Q: What surface of the target does the binder cover?

A: The target is an AsnC family transcriptional regulator from Chloroflexota. The binder, a nanobody, covers a leucine and proline patch where a helix runs into a loop, along with polar residues on and around another helix. All structures and binding changes here are computational predictions, not measurements.

Q: The target sequence is MIHTTPKLSSFGNCTRSLQMPTKAFILIEVQVGRANQVAGSLRLLPEVSSAEVVTGTFDIIASIEVSNMAAMADLVTSQMQSIRGVIKTITCVTAG

The starting nanobody is EVQLVESGGGLVQAGGSLRLSCVASGITLSGNFLAWYRQPPGNERDWVATIDDSGTYYADSVKGRFTVSRDNAKNTLYLQMNSLEPEDTATYYCWDGNNKIWGQGTLVTVSS

The predicted pose of the binder on its target:
Amino acid sequence: MIHTTPKLSSFGNCTRSLQMPTKAFILIEVQVGRANQVAGSLRLLPEVSSAEVVTGTFDIIASIEVSNMAAMADLVTSQMQSIRGVIKTITCVTAG
Amino acid sequence: EVQLVESGGGLVQAGGSLRLSCVASGITLSGNFLAWYRQPPGNERDWVATIDDSGTYYADSVKGRFTVSRDNAKNTLYLQMNSLEPEDTATYYCWDGNNKIWGQGTLVTVSS
């Protein structure tokens, strides 16, 4: 009569007990004509929750969540800045 | 069923080497954005390495020691890990960005 799997899965409670994730917005300047392609490449990254093509001084605003500041530096310098068409990035870590 | 399955983890002494495999079923890996992540005990999942159609990329902490590659014929992503250090201890996960899917993970323990 029992079909229950006694699987109360743990949902990565480690993240809540030891470290809080770091959220940031990355302002991205891209080569002319590359905004949509770069935004698409950013969205392939699991840390990127959104990437929006915008008007203004920068071409894309990406929202990201990483485990700590060292992970943020790795993501930005090694993955985001390496995307073909990216000229520069500015990292805006959330204040609140 | 669509899934990614990692294997090759285990216990190794510092300075040793391991090769991890991530085999896909129900999807093809060819041409996709593929990455390795790791979750150290008590911490969140961190990026390790990426392979896509433009090349390979590595986190600073693993450059020169780890190599990501893929074998399209075997539908498999690899991570060669050399010169392992205790801080490399983690559960390693593969990620396919095109299909938005994670593997189950394989545990690597590096003892000093």

Where do they meet?

A: Numbering each chain sequentially, not by an antibody scheme, the binder's F33, Y37, W95 and W102 cover the target's L44, L45 and P46. The binder's W47 lies against the target's D74, S78 and Q79.

Q: The first step is Y58W+A59S+G97P in the binder. Y58 makes a backbone hydrogen bond with the target's S78, while A59 and G97 graze its D74 and L44, respectively. What happens?

A: Predicted affinity falls sharply, and no reliable pose emerges. Proline may distort CDR3, but the three substitutions cannot be separated here.

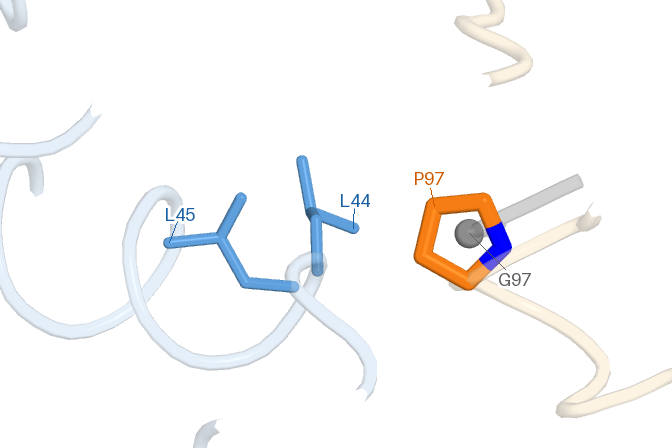
G97P laid onto the parent's pose near target L44 and L45, with the old residue gray, the new one orange and the target blue. These views use one predicted model apiece and draw its polar contacts as dashes; the discussion ignores those that don't recur across predictions.

Q: And F33R? This CDR1 phenylalanine rests on the target's L44 and L45.

A: It is computed to be strongly unfavorable, with no dependable pose. A charged group probably suits two leucines poorly.

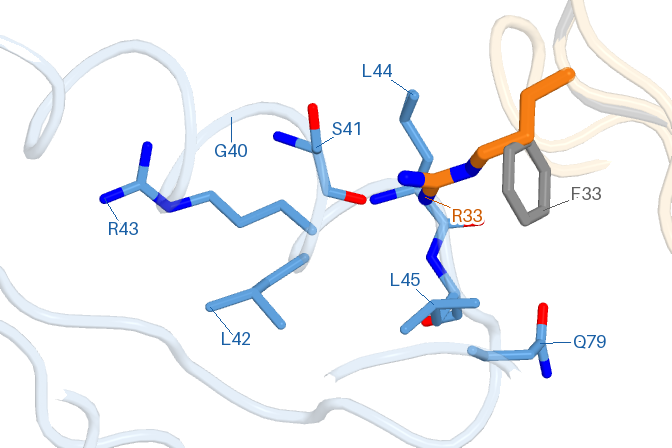
F33R overlaid on the parent's pose, with target G40 to L45 and Q79.

Q: What about G97D, at the CDR3 glycine that skims the target's L44?

A: Predicted affinity falls steeply, and the model cannot place the binder with confidence. Aspartate may crowd the leucine or deny the loop a shape that glycine allows.

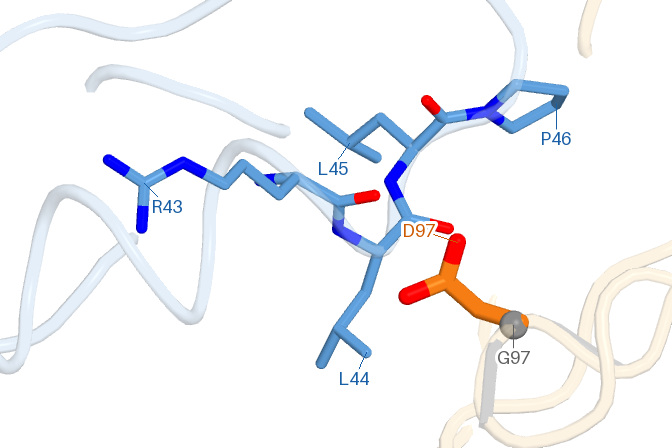
G97D overlaid on the parent's pose, beside target R43 to P46.

Q: How does F33N fare, replacing the ring on the target's L44 and L45?

A: It is computed to be unfavorable, and the pose is uncertain. A short polar amide likely covers the leucines less well.

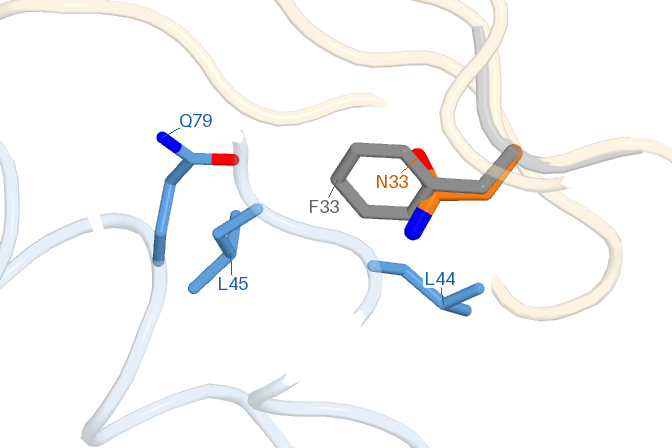
F33N overlaid on the parent's pose, near target L44, L45 and Q79.

Q: Y58N changes the residue whose backbone bonds to the target's S78. What follows?

A: Predicted affinity holds about level, so the parent stays. N58 has no consistent target contact, which suggests that the bond contributes little.

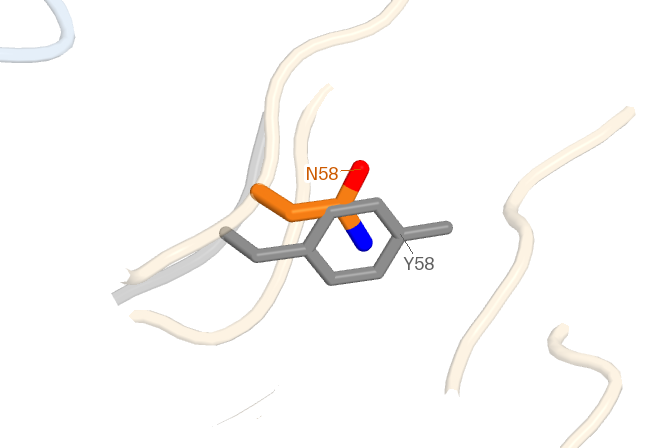
Y58N, with no target residue close enough to draw.

Q: Next is F33P+T50G+Y57R. F33 covers the target's leucines, T50 hydrogen-bonds to its Q79, and Y57 leans on its S82.

A: The combination is computed to be highly unfavorable and gives no trustworthy pose. Losing the phenylalanine could be enough, though the other substitutions may contribute.

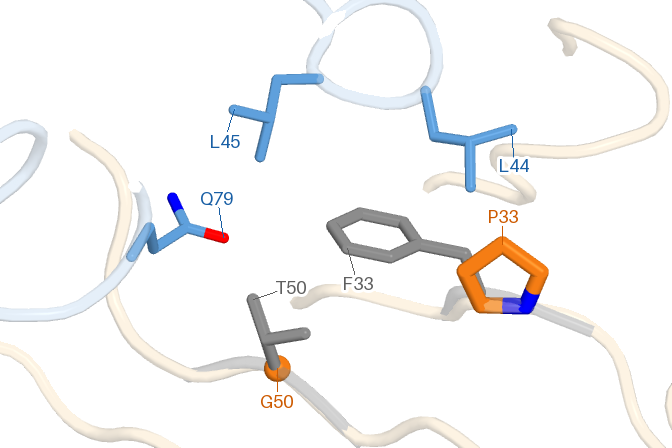
F33P and T50G overlaid on the parent's pose, with target L44, L45 and Q79.

Q: What does F33V do at that same contact with the target's L44 and L45?

A: Predicted affinity falls a long way, leaving the pose unresolved. Being nonpolar seems insufficient, as short, branched valine may not reach the leucines.

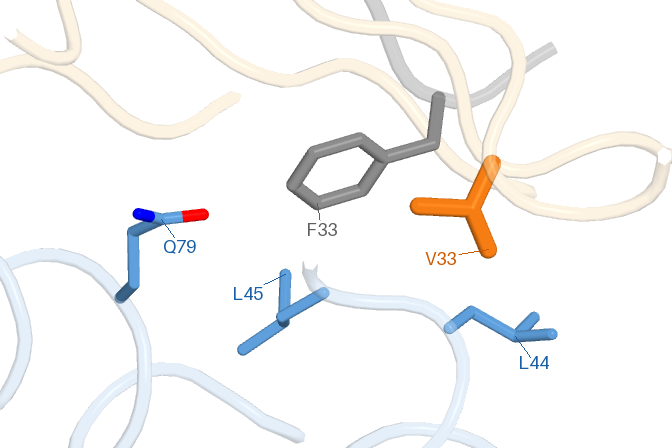
F33V near target L44, L45 and Q79.

Q: And N98R, where the asparagine only brushes the target's L44?

A: Predicted affinity is essentially unchanged, and the parent is retained. Arginine also just brushes L44, so its charge can probably stay in solvent.

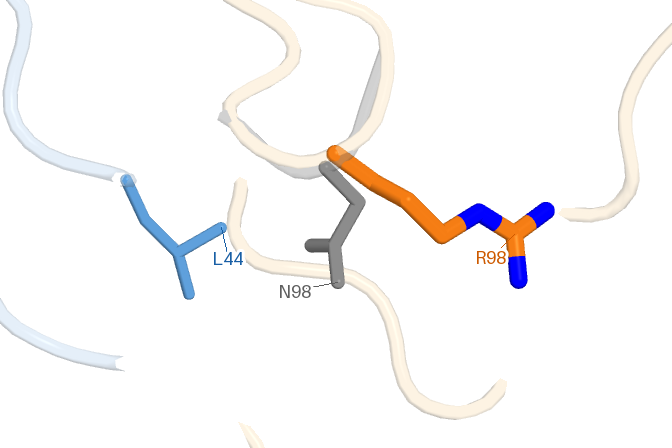
N98R beside target L44, with the parent overlaid on the new pose.

Q: Y57L replaces the CDR2 tyrosine lying against the target's S82. What is the result?

A: Predicted affinity rises, and this becomes the parent. Leucine keeps the S82 contact. It may fit a small serine more comfortably, but the contacts alone do not explain the gain.

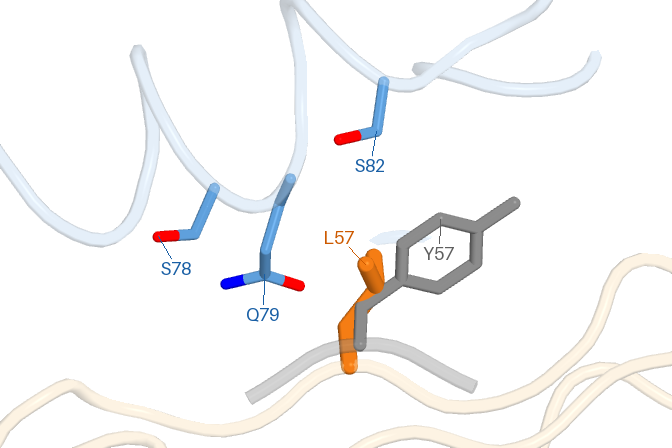
Y57L with target S78, Q79 and S82.

Q: On that parent, what about G97S, at the glancing contact with the target's L44?

A: It is computed to be very unfavorable, with no credible pose. Even a small neutral side chain is costly, which points to tight space or a backbone that needs glycine.

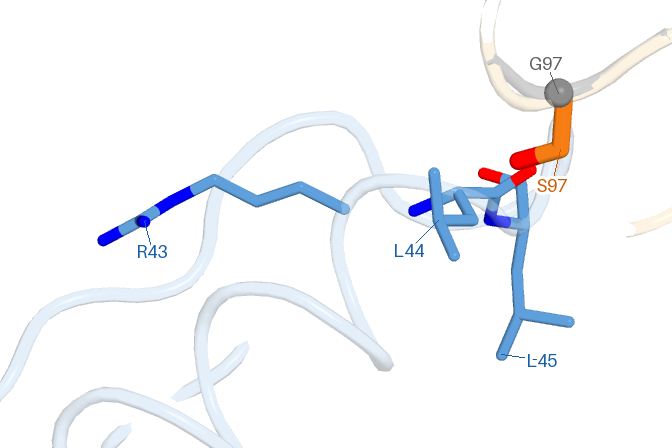
G97S overlaid on the parent's pose, near target R43, L44 and L45.

Q: A59Q lengthens a residue at the fringe of the target's D74. Does it matter?

A: The computed effect is about neutral, and it is not kept. Q59 still hardly meets D74, while the binder's D46 now sits near that like charge. The extra length apparently finds no useful partner.

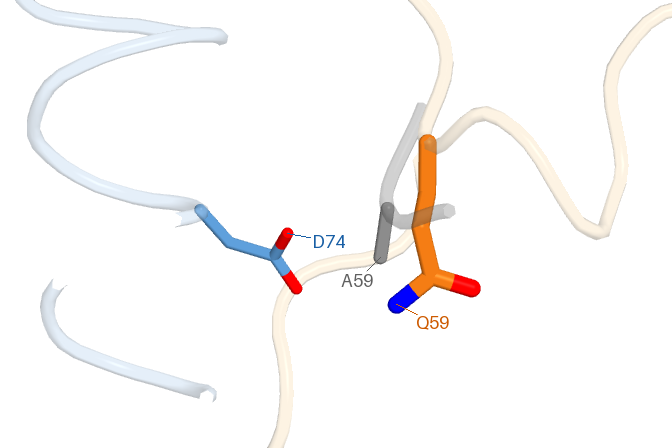
A59Q beside target D74.

Q: How about G97R, where glycine lightly touches the target's L44?

A: Predicted affinity falls heavily, and no pose is convincing. With acidic, neutral and basic replacements all costly, room or backbone shape likely matters more than charge.

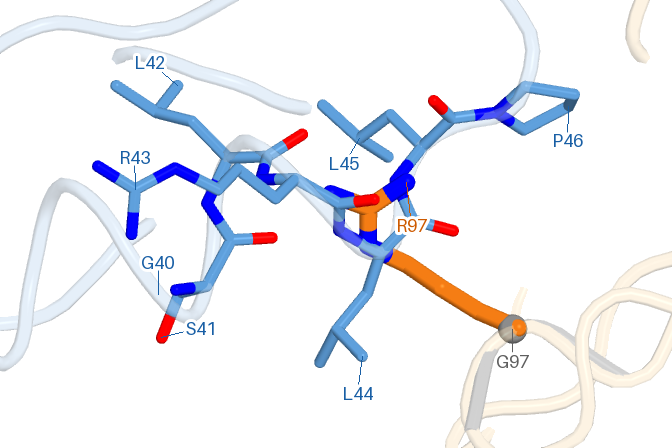
G97R overlaid on the parent's pose, with target G40 to P46.

Q: And N98L, at the asparagine on the edge of the target's L44?

A: It is computed to be unfavorable. L98 does settle against L44, so added contact is no guarantee of a gain. The contacts leave the loss unexplained.

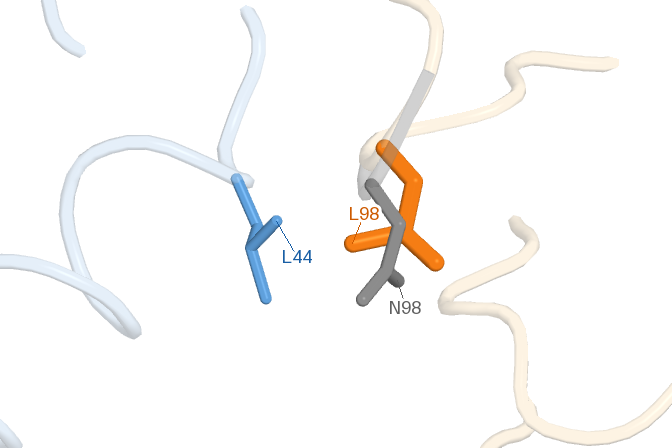
N98L next to target L44.

Q: What comes of T50R? In this parent, T50 scarcely reaches the target's Q79.

A: Predicted affinity rises, giving a new parent. R50 lies along Q79 and hydrogen-bonds to both Q79 and S82, although the binder's L57 loses its hold on S82. Arginine's reach and hydrogen-bond donors plausibly suit these polar residues.

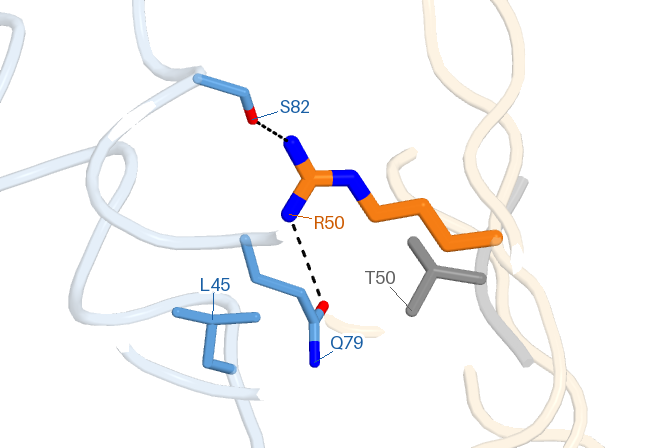
T50R with target L45, Q79 and S82.

Q: Next is F33M+W95L+N98Q. F33 sits on the target's L44 and L45. W95 bonds to the L44 backbone and rests on P46, and N98 grazes L44.

A: Together they are computed to be favorable, and all three enter the parent. M33 and Q98 press on L44, while L95 keeps the P46 contact without the hydrogen bond. The binder's L57 regains S82, and its D60 makes a backbone hydrogen bond with the target's D74. Methionine may preserve the nonpolar reach that other replacements for F33 lacked, but no single substitution can take the credit.

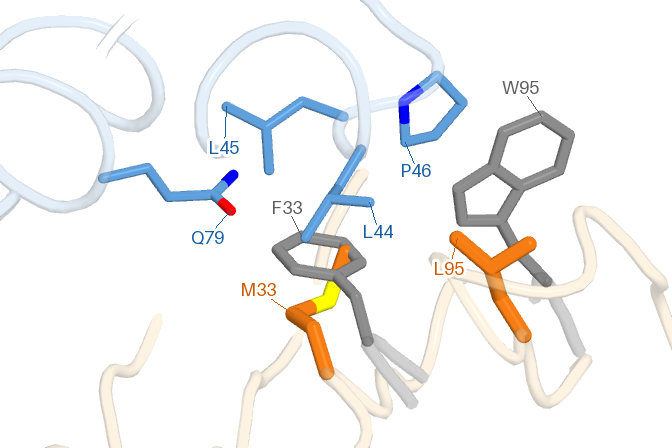
F33M and W95L with target L44, L45, P46 and Q79.

Q: What about R50I+L57M+G97R? R50 now bonds to and lies along the target's Q79, L57 meets its S82, and G97 earlier skimmed its L44.

A: Predicted affinity falls drastically, with no reliable pose. G97R was very costly alone and could account for this, so little can be concluded about the other two.

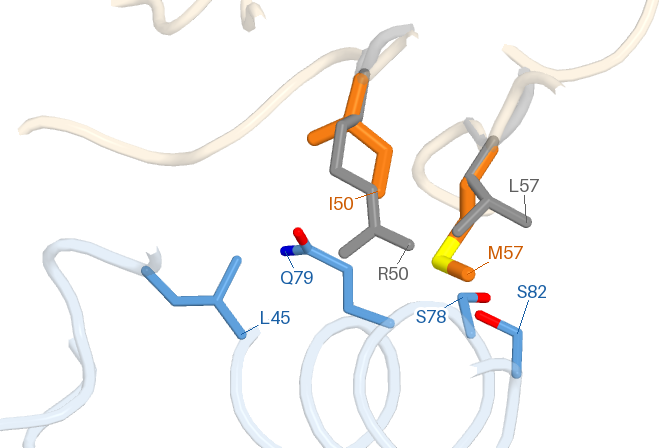
L57M and R50I overlaid on the parent's pose, near target L45, S78, Q79 and S82.

Q: And K100R? This CDR3 lysine hydrogen-bonds to the backbone of the target's R43.

A: It is computed to be markedly unfavorable, and the binder adopts a different pose. R100 forms a salt bridge with the target's E52 but lies against the similarly charged R43. The bulkier tip may not fit where lysine did.

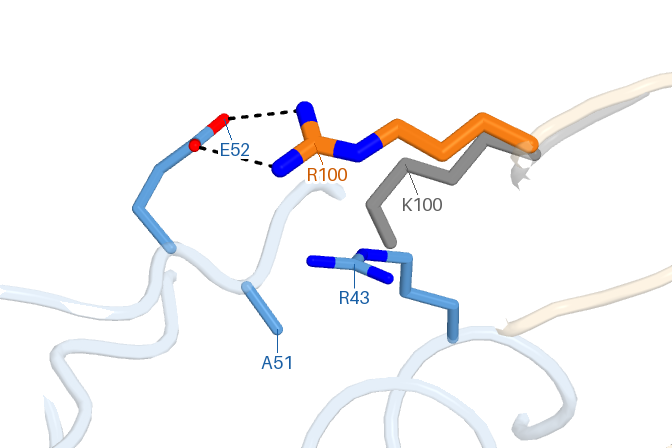
K100R with target R43, A51 and E52, the parent overlaid on the new pose.

Q: Which design is best overall?

A: The one carrying F33M+T50R+Y57L+W95L+N98Q. Its predicted affinity is far above that of the start, and its modelled interface is confident.

Its sequence is EVQLVESGGGLVQAGGSLRLSCVASGITLSGNMLAWYRQPPGNERDWVARIDDSGTLYADSVKGRFTVSRDNAKNTLYLQMNSLEPEDTATYYCLDGQNKIWGQGTLVTVSS

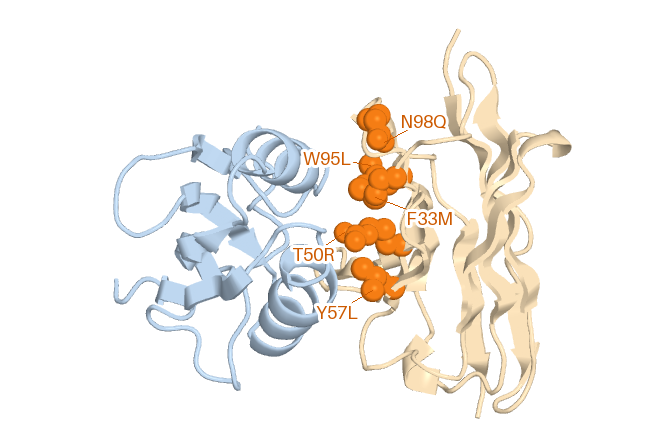
The final complex, with the target pale blue, the binder pale orange and the changed side chains as orange spheres.

Q: What does this target want from a binder?

A: The predictions favor nonpolar cover for the target's L44 and P46. That means a sizeable side chain at binder position 33, phenylalanine or, in combination, methionine, with L95, Y37 and W102 over the proline. They also favor glycine at 97 and lysine at 100, bonded to the target's R43 backbone.

On the polar side, they favor arginine at 50 for the target's Q79 and leucine at 57 beside its S82. The framework contacts of the binder's Y37 with E47, E44 and D46 with S67, and W47 with the D74 to Q79 helix persist, though no step tests them. Positions 58 and 59 look more tolerant.

The predictions argue against short or charged residues at 33, any replacement of G97, leucine at 98 and arginine at 100.